The target is a bacterial methylmalonyl-CoA epimerase.

Target sequence: MLRLHHFGITAHSLEETIQWYSKNLGFTYDYTYEVEALKMKAAFMSLGEFRLEIFEVENAEPMPTYRNEVATNIQVRGLNHIALAVEDIETTVHTLKQQGIEFVTDLAEIPNSQGERYTFFKDNNGVLIELFQPNPSNDKGVT

Starting nanobody, numbered sequentially along its chain, as is the target: DVQLQASGGGSVQAGGSLRLSCVASQNVNSFRVIGWYRQVPGSQRERVALIYYQIPDYAGSVEGRFTISRDNAKNSIYLQMNNLKPEDSAVYYCRALNSRDYWGQGTQVTVSS

Co-folded model of the target and the binder:
Amino acid sequence: MLRLHHFGITAHSLEETIQWYSKNLGFTYDYTYEVEALKMKAAFMSLGEFRLEIFEVENAEPMPTYRNEVATNIQVRGLNHIALAVEDIETTVHTLKQQGIEFVTDLAEIPNSQGERYTFFKDNNGVLIELFQPNPSNDKGVT
Amino acid sequence: DVQLQASGGGSVQAGGSLRLSCVASQNVNSFRVIGWYRQVPGSQRERVALIYYQIPDYAGSVEGRFTISRDNAKNSIYLQMNNLKPEDSAVYYCRALNSRDYWGQGTQVTVSS
């Protein structure tokens, strides 16, 4: 049976991104490695069972501008965003705003979801991240 | 759990050769990164040679002198070290990466001038 193991992102700075995820989202640093033949440094970080692989590659192209907003991002085929579940989205949003994080959408409810709420912000590289508060009645078999 | 056993260290005169071996407890193709690091006392471990998927990668100080290889049938990787220099003296460790970071026991390489 397949299971989700990790996602990868390319960052402008490996060290800054490790610190950002550790400080703001509580990720734990696992390890770093380097492949000089590819002019690449990489790290793995963990949040529970979830893993994040972060690459720093010389002369990587900047993120396309359509990724700056949710509305434009959904118009392009491909991987869209990542989402992190939270138990108390209002408290989490408050905490992240106090840490200086700017949210790209207001807190909203998914229509007909029985109270599931969401919002979006970006990491230090512009990667779009969703905070999602599920209704436990809809998340059978989780946790 | 992954076990890594390094061997093949020893003493050699400058200009000589040694071949290090590392035997893994599982298929060496199952690692995203597998290879060799070295450490002198008081310093951090530094990359020597590794294989990233199928791409070999060498530190500049050893390129052209060292060759990394693997033998899947024996679950092993090797480091052929030619034209050794006194600055190559170190404890050599094999390392393997997949979802976890594994290190073997070191093997001492000593190069006398």
């Amino acid at each position: 049976m397949l299971r989700l193991h990790h996602f990868g992102i390319t960052a402008h700075s490996l060290e800054e991104t490790i610190q950002w995820y550790s400080k703001n989202l509580g990720f734990t640093y696992d390890y770093t490695y380097e492949v000089e033949a590819l002019k690449m440094k990489a790290a793995f970080m963990s949040l529970g069972e979830f893993r994040l692989e972060i690459f720093e590659v010389e002369n990587a192209e900047p993120m396309p501008t359509y990724r700056n907003e949710v509305a434009t991002n959904i118009q392009v085929r491909g991987l869209n965003h990542i989402a992190l579940a939270v138990e108390d989205i209002e408290t989490t949003v408050h905490t992240l705003k106090q840490q200086g994080i700017e949210f790209v959408t207001d807190l909203a409810e998914i229509p007909n979801s029985q109270g599931e709420r969401y919002t979006f912000f970006k990491d230090n590289n512009g990667v779009l991240i969703e905070l999602f508060q599920p209704n436990p009645s809809n998340d059978k078999g989780v946790t | 759990d992954v076990q890594l056993q390094a061997s093949g260290g020893g003493s050699v005169q400058a200009g000589g050769s040694l071949r290090l071996s590392c035997v893994a407890s599982q298929n060496v193709n199952s690692f995203r990164v597998i290879g060799w690091y070295r450490q002198v006392p008081g310093s951090q471990r530094e990359r020597v040679a590794l294989i990233y998927y199928q791409i070999p990668d060498y530190a500049g100080s050893v390129e052209g002198r060292f060759t990394i290889s693997r033998d899947n049938a024996k679950n092993s990787i090797y480091l052929q070290m030619n034209n050794l220099k006194p600055e190559d003296s170190a404890v050599y460790y094999c390392r393997a990466l997949n979802s976890r970071d594994y290190w073997g026991q070191g093997t001492q390489v000593t190069v006398s001038s």

All structures and changes in binding described here are predictions, not measurements.

## Mutant 1: R95N, S99E

R95N with S99E is predicted to impair binding severely. In the starting design, our baseline, R95 in CDR3 hydrogen-bonds to the backbone of target T32, while S99 only grazes target H5 and Y31. The shorter asparagine may not reach that backbone, but the mutant cannot be placed reliably, so its contacts are unknown. The baseline stays.

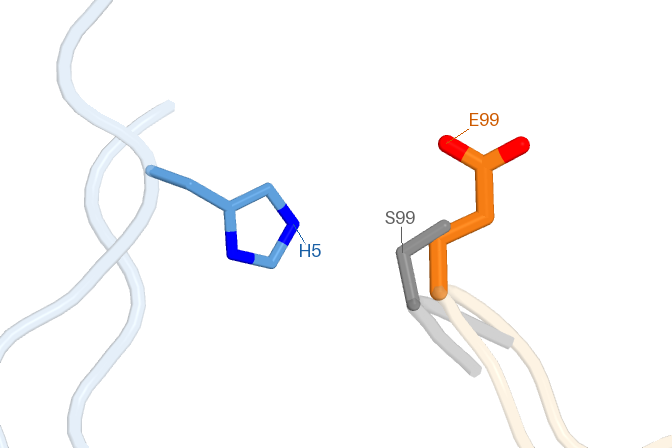
S99E overlaid on the baseline pose near target H5, with the old side chain gray, the new one orange and target residues blue. In every panel, a dashed line is a polar contact in that particular model; the discussion ignores those that don't recur across predictions.

## Mutant 2: L50Y, Y52K, A59Q, L97F

Together, L50Y, Y52K, A59Q and L97F come out far behind in the prediction and are dropped. No dependable pose emerges. The baseline's Y52, in CDR2, lies against target Y33, V35, L38 and M40, a largely hydrophobic patch that probably suits a charged lysine poorly. The other mutations all add bulk and may contribute.

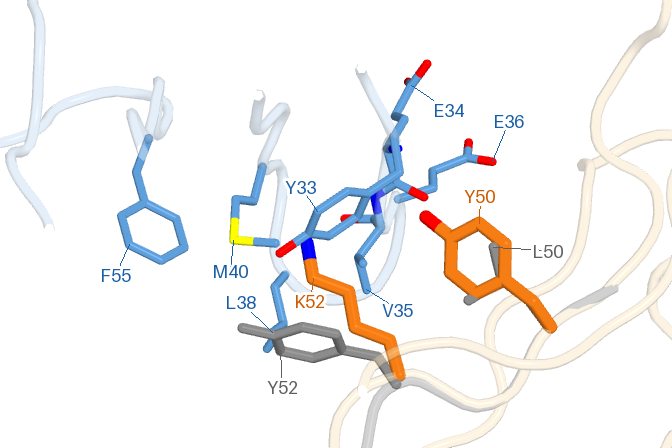
Y52K and L50Y overlaid on the baseline pose, near target Y33 through E36, L38, M40 and F55.

## Mutant 3: V33L, L97I

V33L with L97I is predicted to strengthen binding. In CDR1, leucine keeps valine's contact with target Y33; in CDR3, isoleucine keeps leucine's contacts with target Y31 and Y33. Binder Y52 also gains a hydrogen bond to target Y33. The reshaped hydrophobic pair may fit these rings better, though neither mutation can be credited alone. This becomes the baseline.

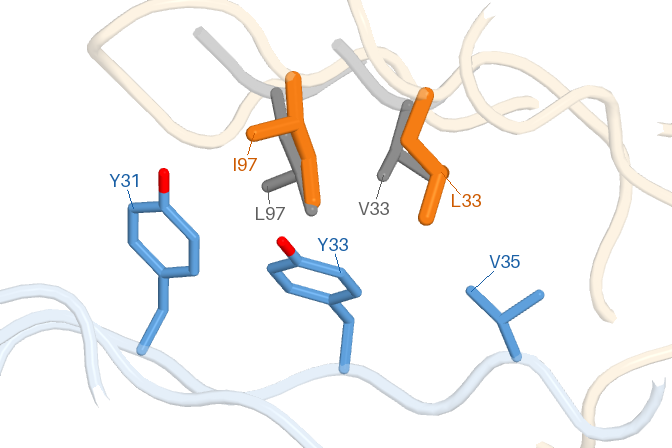
L97I and V33L beside target Y31, Y33 and V35.

## Mutant 4: L33I, Y58N, I97L, S99G

With L33I, Y58N, I97L and S99G, the nanobody is expected to be a much weaker binder, and the baseline stands. The mutations alter both aliphatic contacts with target Y33, remove the serine now resting on target H5, and replace a tyrosine that skims target E36. Without a trustworthy pose, the cause remains open.

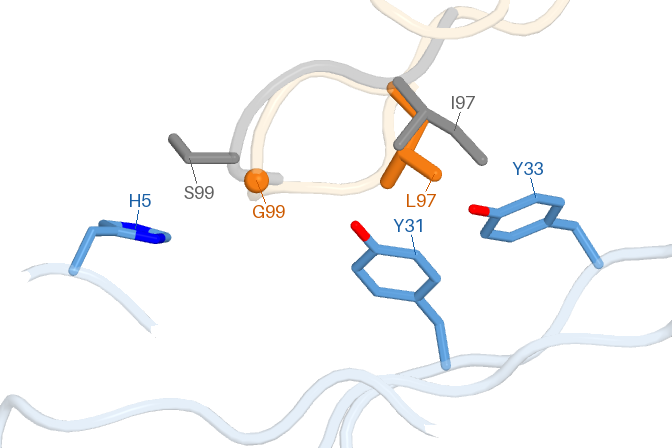
I97L and S99G overlaid on the baseline pose, near target H5, Y31 and Y33.

## Mutant 5: S99T, R100W

The CDR3 pair S99T and R100W is predicted to stabilize the complex. Threonine keeps serine's contact with target H5, reaches target F44, and hydrogen-bonds through backbone to target Y31 and R51. Tryptophan lies against target R51, whereas arginine only brushed target Y31. An aromatic ring is plausibly a better neighbor for R51 than another positive charge.

Elsewhere, binder L50 meets target V35, while binder R32 loses its hydrogen bond to target Y31 and its contact with F44. Both mutations are carried forward.

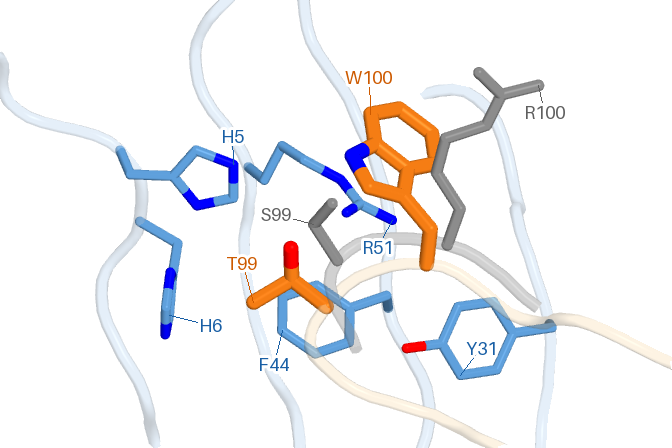
S99T and R100W with target H5, H6, Y31, F44 and R51.

## Mutant 6: I55M, P56L, D57T, I97T

Combining I55M, P56L, D57T and I97T is predicted to weaken binding sharply, so the baseline is kept. The mutant has no convincing placement. Binder D57 normally hydrogen-bonds to the backbone of target E36 and A37, in a helical segment, and an uncharged threonine may be a poor substitute. I97T also puts a polar group against the target's tyrosines.

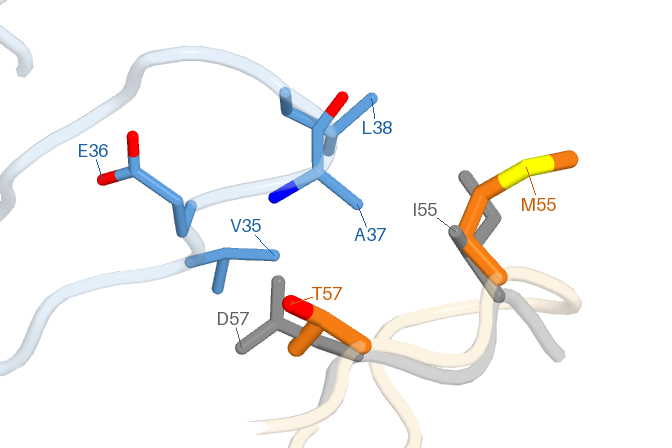
D57T and I55M overlaid on the baseline pose, beside target V35 through L38.

## Mutant 7: Q54D, I55V, P56L, D101N

Q54D, I55V, P56L and D101N together come out ahead in the prediction and form the new baseline. In CDR2, position 54 still has no persistent target contact, valine still meets target L38, and position 56 still grazes target A37. In CDR3, asparagine keeps aspartate's contact with target Y31.

Binder T99 gains a hydrogen bond to target R51, while binder L50 loses contact with V35. The benefit may be indirect; the contacts single out no mutation.

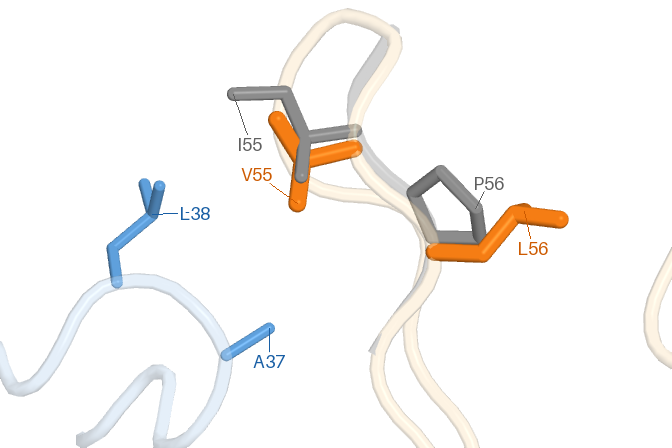
I55V and P56L beside target A37 and L38.

## Mutant 8: D57R, W100E

D57R with W100E is predicted to destabilize the complex greatly and is discarded. No reliable pose is found. Arginine replaces a hydrogen-bond acceptor with a long, positive donor, probably a mismatch for the backbone of target E36 and A37. Glutamate could in principle pair with target R51, but it gives up the ring that lay there.

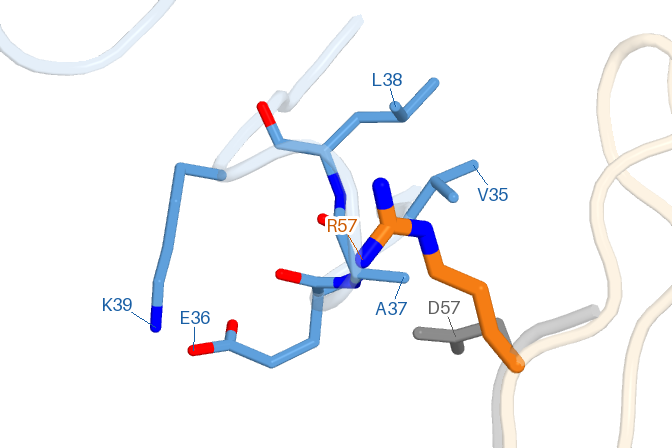
D57R overlaid on the baseline pose, near target V35 through K39.

## Mutant 9: D57E, T99A

The prediction puts D57E with T99A behind the baseline, which stays. Glutamate keeps the hydrogen bonds to the target backbone, but no longer nestles against A37 and brings its charge close to target E36, suggesting repulsion. Alanine retains the backbone hydrogen bonds and the contact with target F44, yet loses target H5 and threonine's additional bond to R51. Either change could be costly.

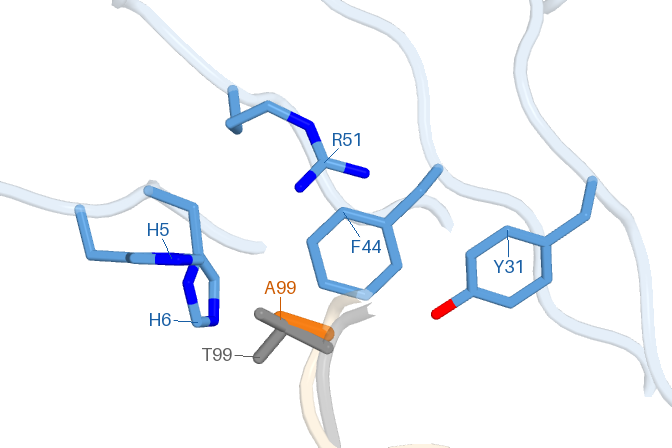
T99A with target H5, H6, Y31, F44 and R51.

## Mutant 10: Y52L, N101L

Y52L plus N101L is expected to give a far weaker binder and is not kept. Its position on the target is uncertain. Leucine at 52 cannot hydrogen-bond to target Y33 and probably covers less of the hydrophobic patch than tyrosine. N101L also removes a polar amide beside target Y31.

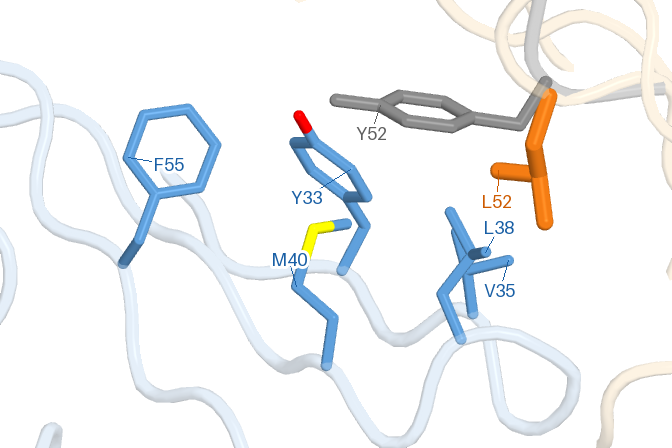
Y52L overlaid on the baseline pose, among target Y33, V35, L38, M40 and F55.

## Mutant 11: R32M, Y52H, I97R, T99Y

The set R32M, Y52H, I97R and T99Y is predicted to impair binding heavily, leaving the baseline unchanged. With no credible pose, we can only reason from the old contacts. Methionine cannot form binder R32's salt bridge with target E53, histidine shrinks the ring at 52, arginine brings charge to the target's tyrosines, and tyrosine may crowd threonine's site.

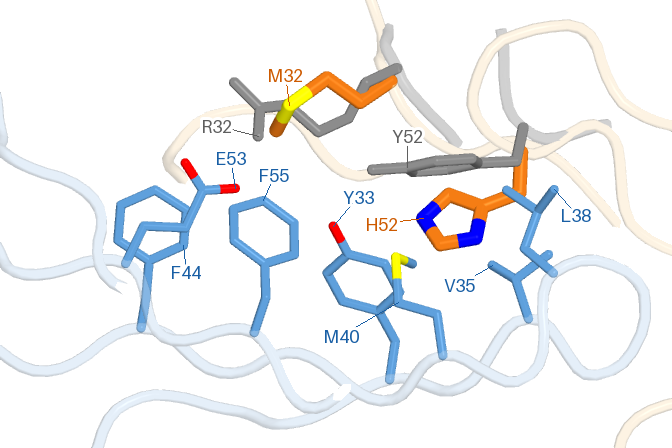
Y52H and R32M overlaid on the baseline pose, near target Y33, V35, L38, M40, F44, E53 and F55.

## Mutant 12: L33V, V55I, W100R, N101D

L33V, V55I, W100R and N101D, all returns to starting residues, are predicted to weaken binding. Positions 33, 55 and 101 keep their partners, but position 100 leaves target R51. Binder Y52 loses its hydrogen bond to target Y33, and binder T99 loses F44 and its backbone bond to R51. Binder R32 gains hydrogen bonds to target Y31 and Y33, apparently too little compensation. The baseline holds.

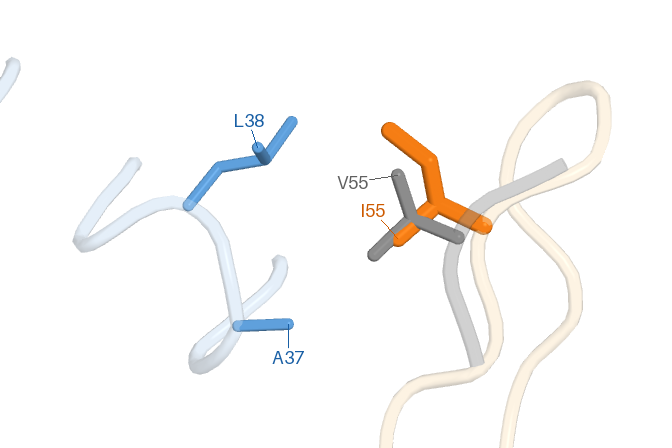
V55I beside target A37 and L38.

## Mutant 13: R32G, Y52F

R32G with Y52F is expected to be a weaker binder and is set aside. Glycine loses the salt bridge to target E53. Phenylalanine covers the same hydrophobic patch as tyrosine but lacks the hydroxyl to bond with target Y33. The ring thus seems sufficient for those nonpolar contacts, while the lost polar interactions, which cannot be separated here, probably explain the decline.

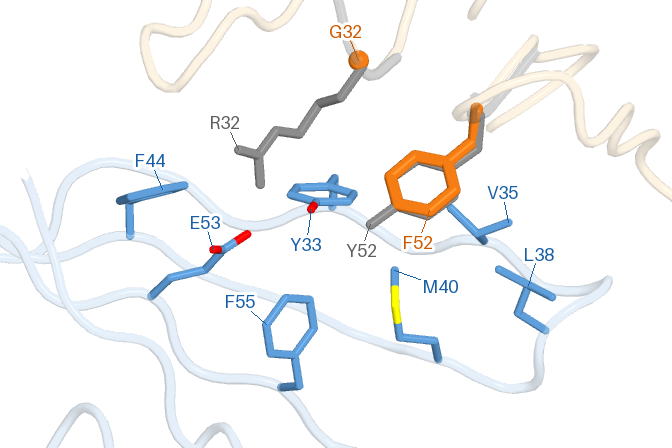
Y52F and R32G with target Y33, V35, L38, M40, F44, E53 and F55.

## Mutant 14: L33I, L56F

L33I and L56F together fall far behind in the prediction, and the baseline remains. Isoleucine still meets target Y33, and phenylalanine, like leucine, only skims target A37. Elsewhere, hydrogen bonds disappear between binder Y52 and target Y33, and between binder T99 and target R51. Altered side-chain shapes may shift the loops, but the contacts do not fully explain so large a drop.

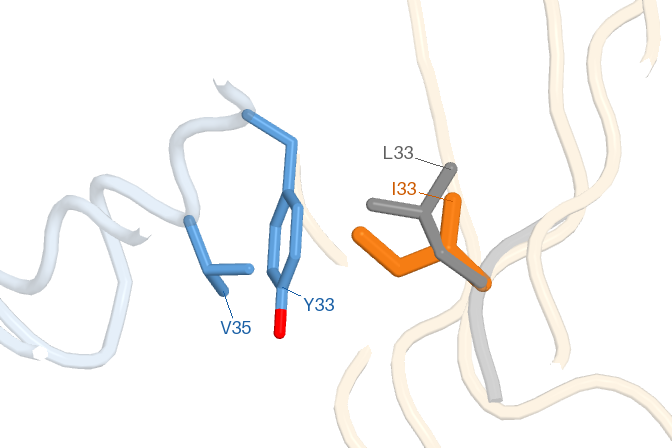
L33I beside target Y33 and V35.

## Mutant 15: T99S, W100G

T99S with W100G is predicted to destabilize the complex and is not adopted. Serine keeps target H5 but loses F44 and the hydrogen bonds to Y31 and R51, while glycine gives up the contact with R51. Binder R32 regains target F44. Since alanine at 99 kept the backbone bonds with W100 present, the tryptophan may help hold this loop in place.

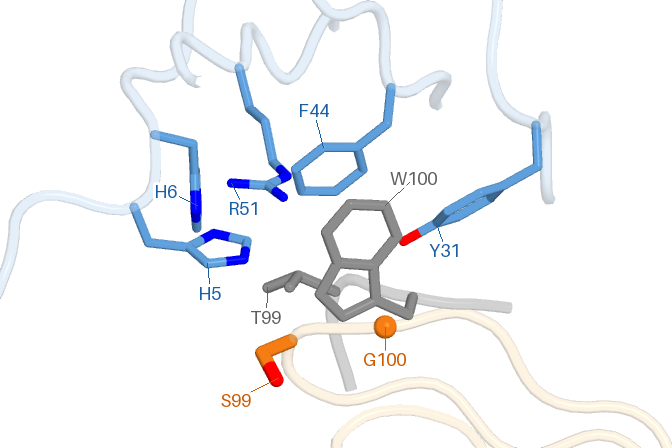
T99S and W100G with target H5, H6, Y31, F44 and R51.

## Mutant 16: Y52K, V55A

Y52K with V55A is predicted to weaken binding drastically, so the baseline stays. The mutant finds no well-defined pose. Lysine again brings charge to the hydrophobic patch, and alanine may be too short to reach target L38. Both probably erode the same nonpolar surface.

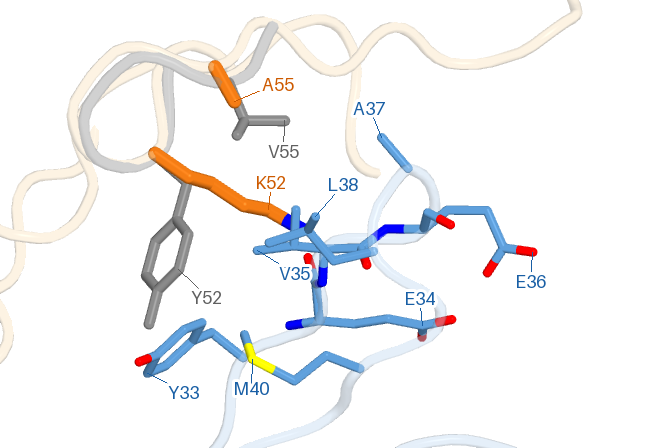
Y52K and V55A overlaid on the baseline pose, near target Y33 through L38 and M40.

## Mutant 17: L33Y, I97K, T99A, N101F

L33Y, I97K, T99A and N101F come out far behind in the prediction and are dropped. No pose is dependable. Larger rings at 33 and 101 may crowd target Y33 and Y31, lysine replaces a hydrophobic contact with both, and alanine removes threonine's hydroxyl near target R51.

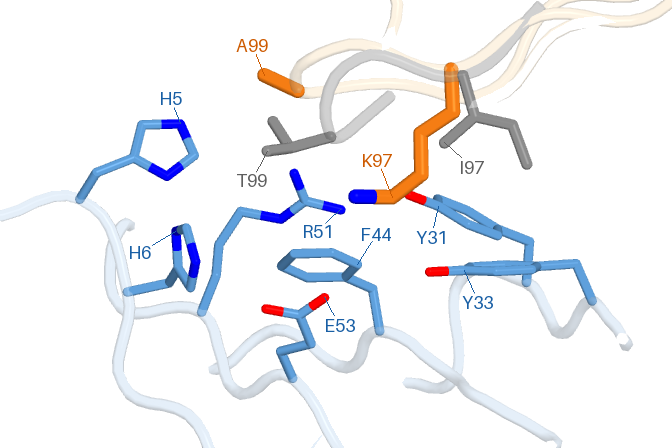
T99A and I97K overlaid on the baseline pose, near target H5, H6, Y31, Y33, F44, R51 and E53.

## What the predictions favor

The best design is mutant 7, carrying V33L, Q54D, I55V, P56L, L97I, S99T, R100W and D101N. It is expected to be a much stronger binder than the start, although its modelled interface is only moderately certain.

Final sequence: DVQLQASGGGSVQAGGSLRLSCVASQNVNSFRLIGWYRQVPGSQRERVALIYYDVLDYAGSVEGRFTISRDNAKNSIYLQMNNLKPEDSAVYYCRAINTWNYWGQGTQVTVSS

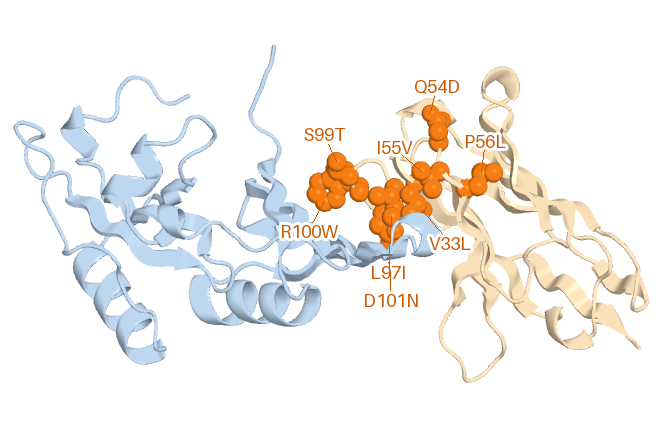
The final complex, with the target pale blue, the binder pale orange and side chains that differ from the start as orange spheres.

The predictions favor hydrophobic cover along the target's Y31 to M40 stretch. On the binder, that means leucine at 33 and isoleucine at 97 against the target's tyrosines, valine at 55 against L38, and tyrosine at 52, with its ring on the hydrophobic patch and its hydroxyl available to target Y33. Binder N101 adds a small polar neighbor for target Y31.

Around this core, they favor binder R32 pairing with target E53, R95 bonding to the backbone of target T32, and a short aspartate at 57 bonding to the backbone of target E36 and A37. Near target H5, F44 and R51, the preferred binder pair is threonine at 99 and tryptophan at 100.

Avoid positive charge at binder positions 52 and 97, loss of the ring at 52 or 100, longer charged side chains at 57, and isoleucine at 33. Because every mutant combines mutations, these preferences are inferences from combinations, not effects isolated for single residues.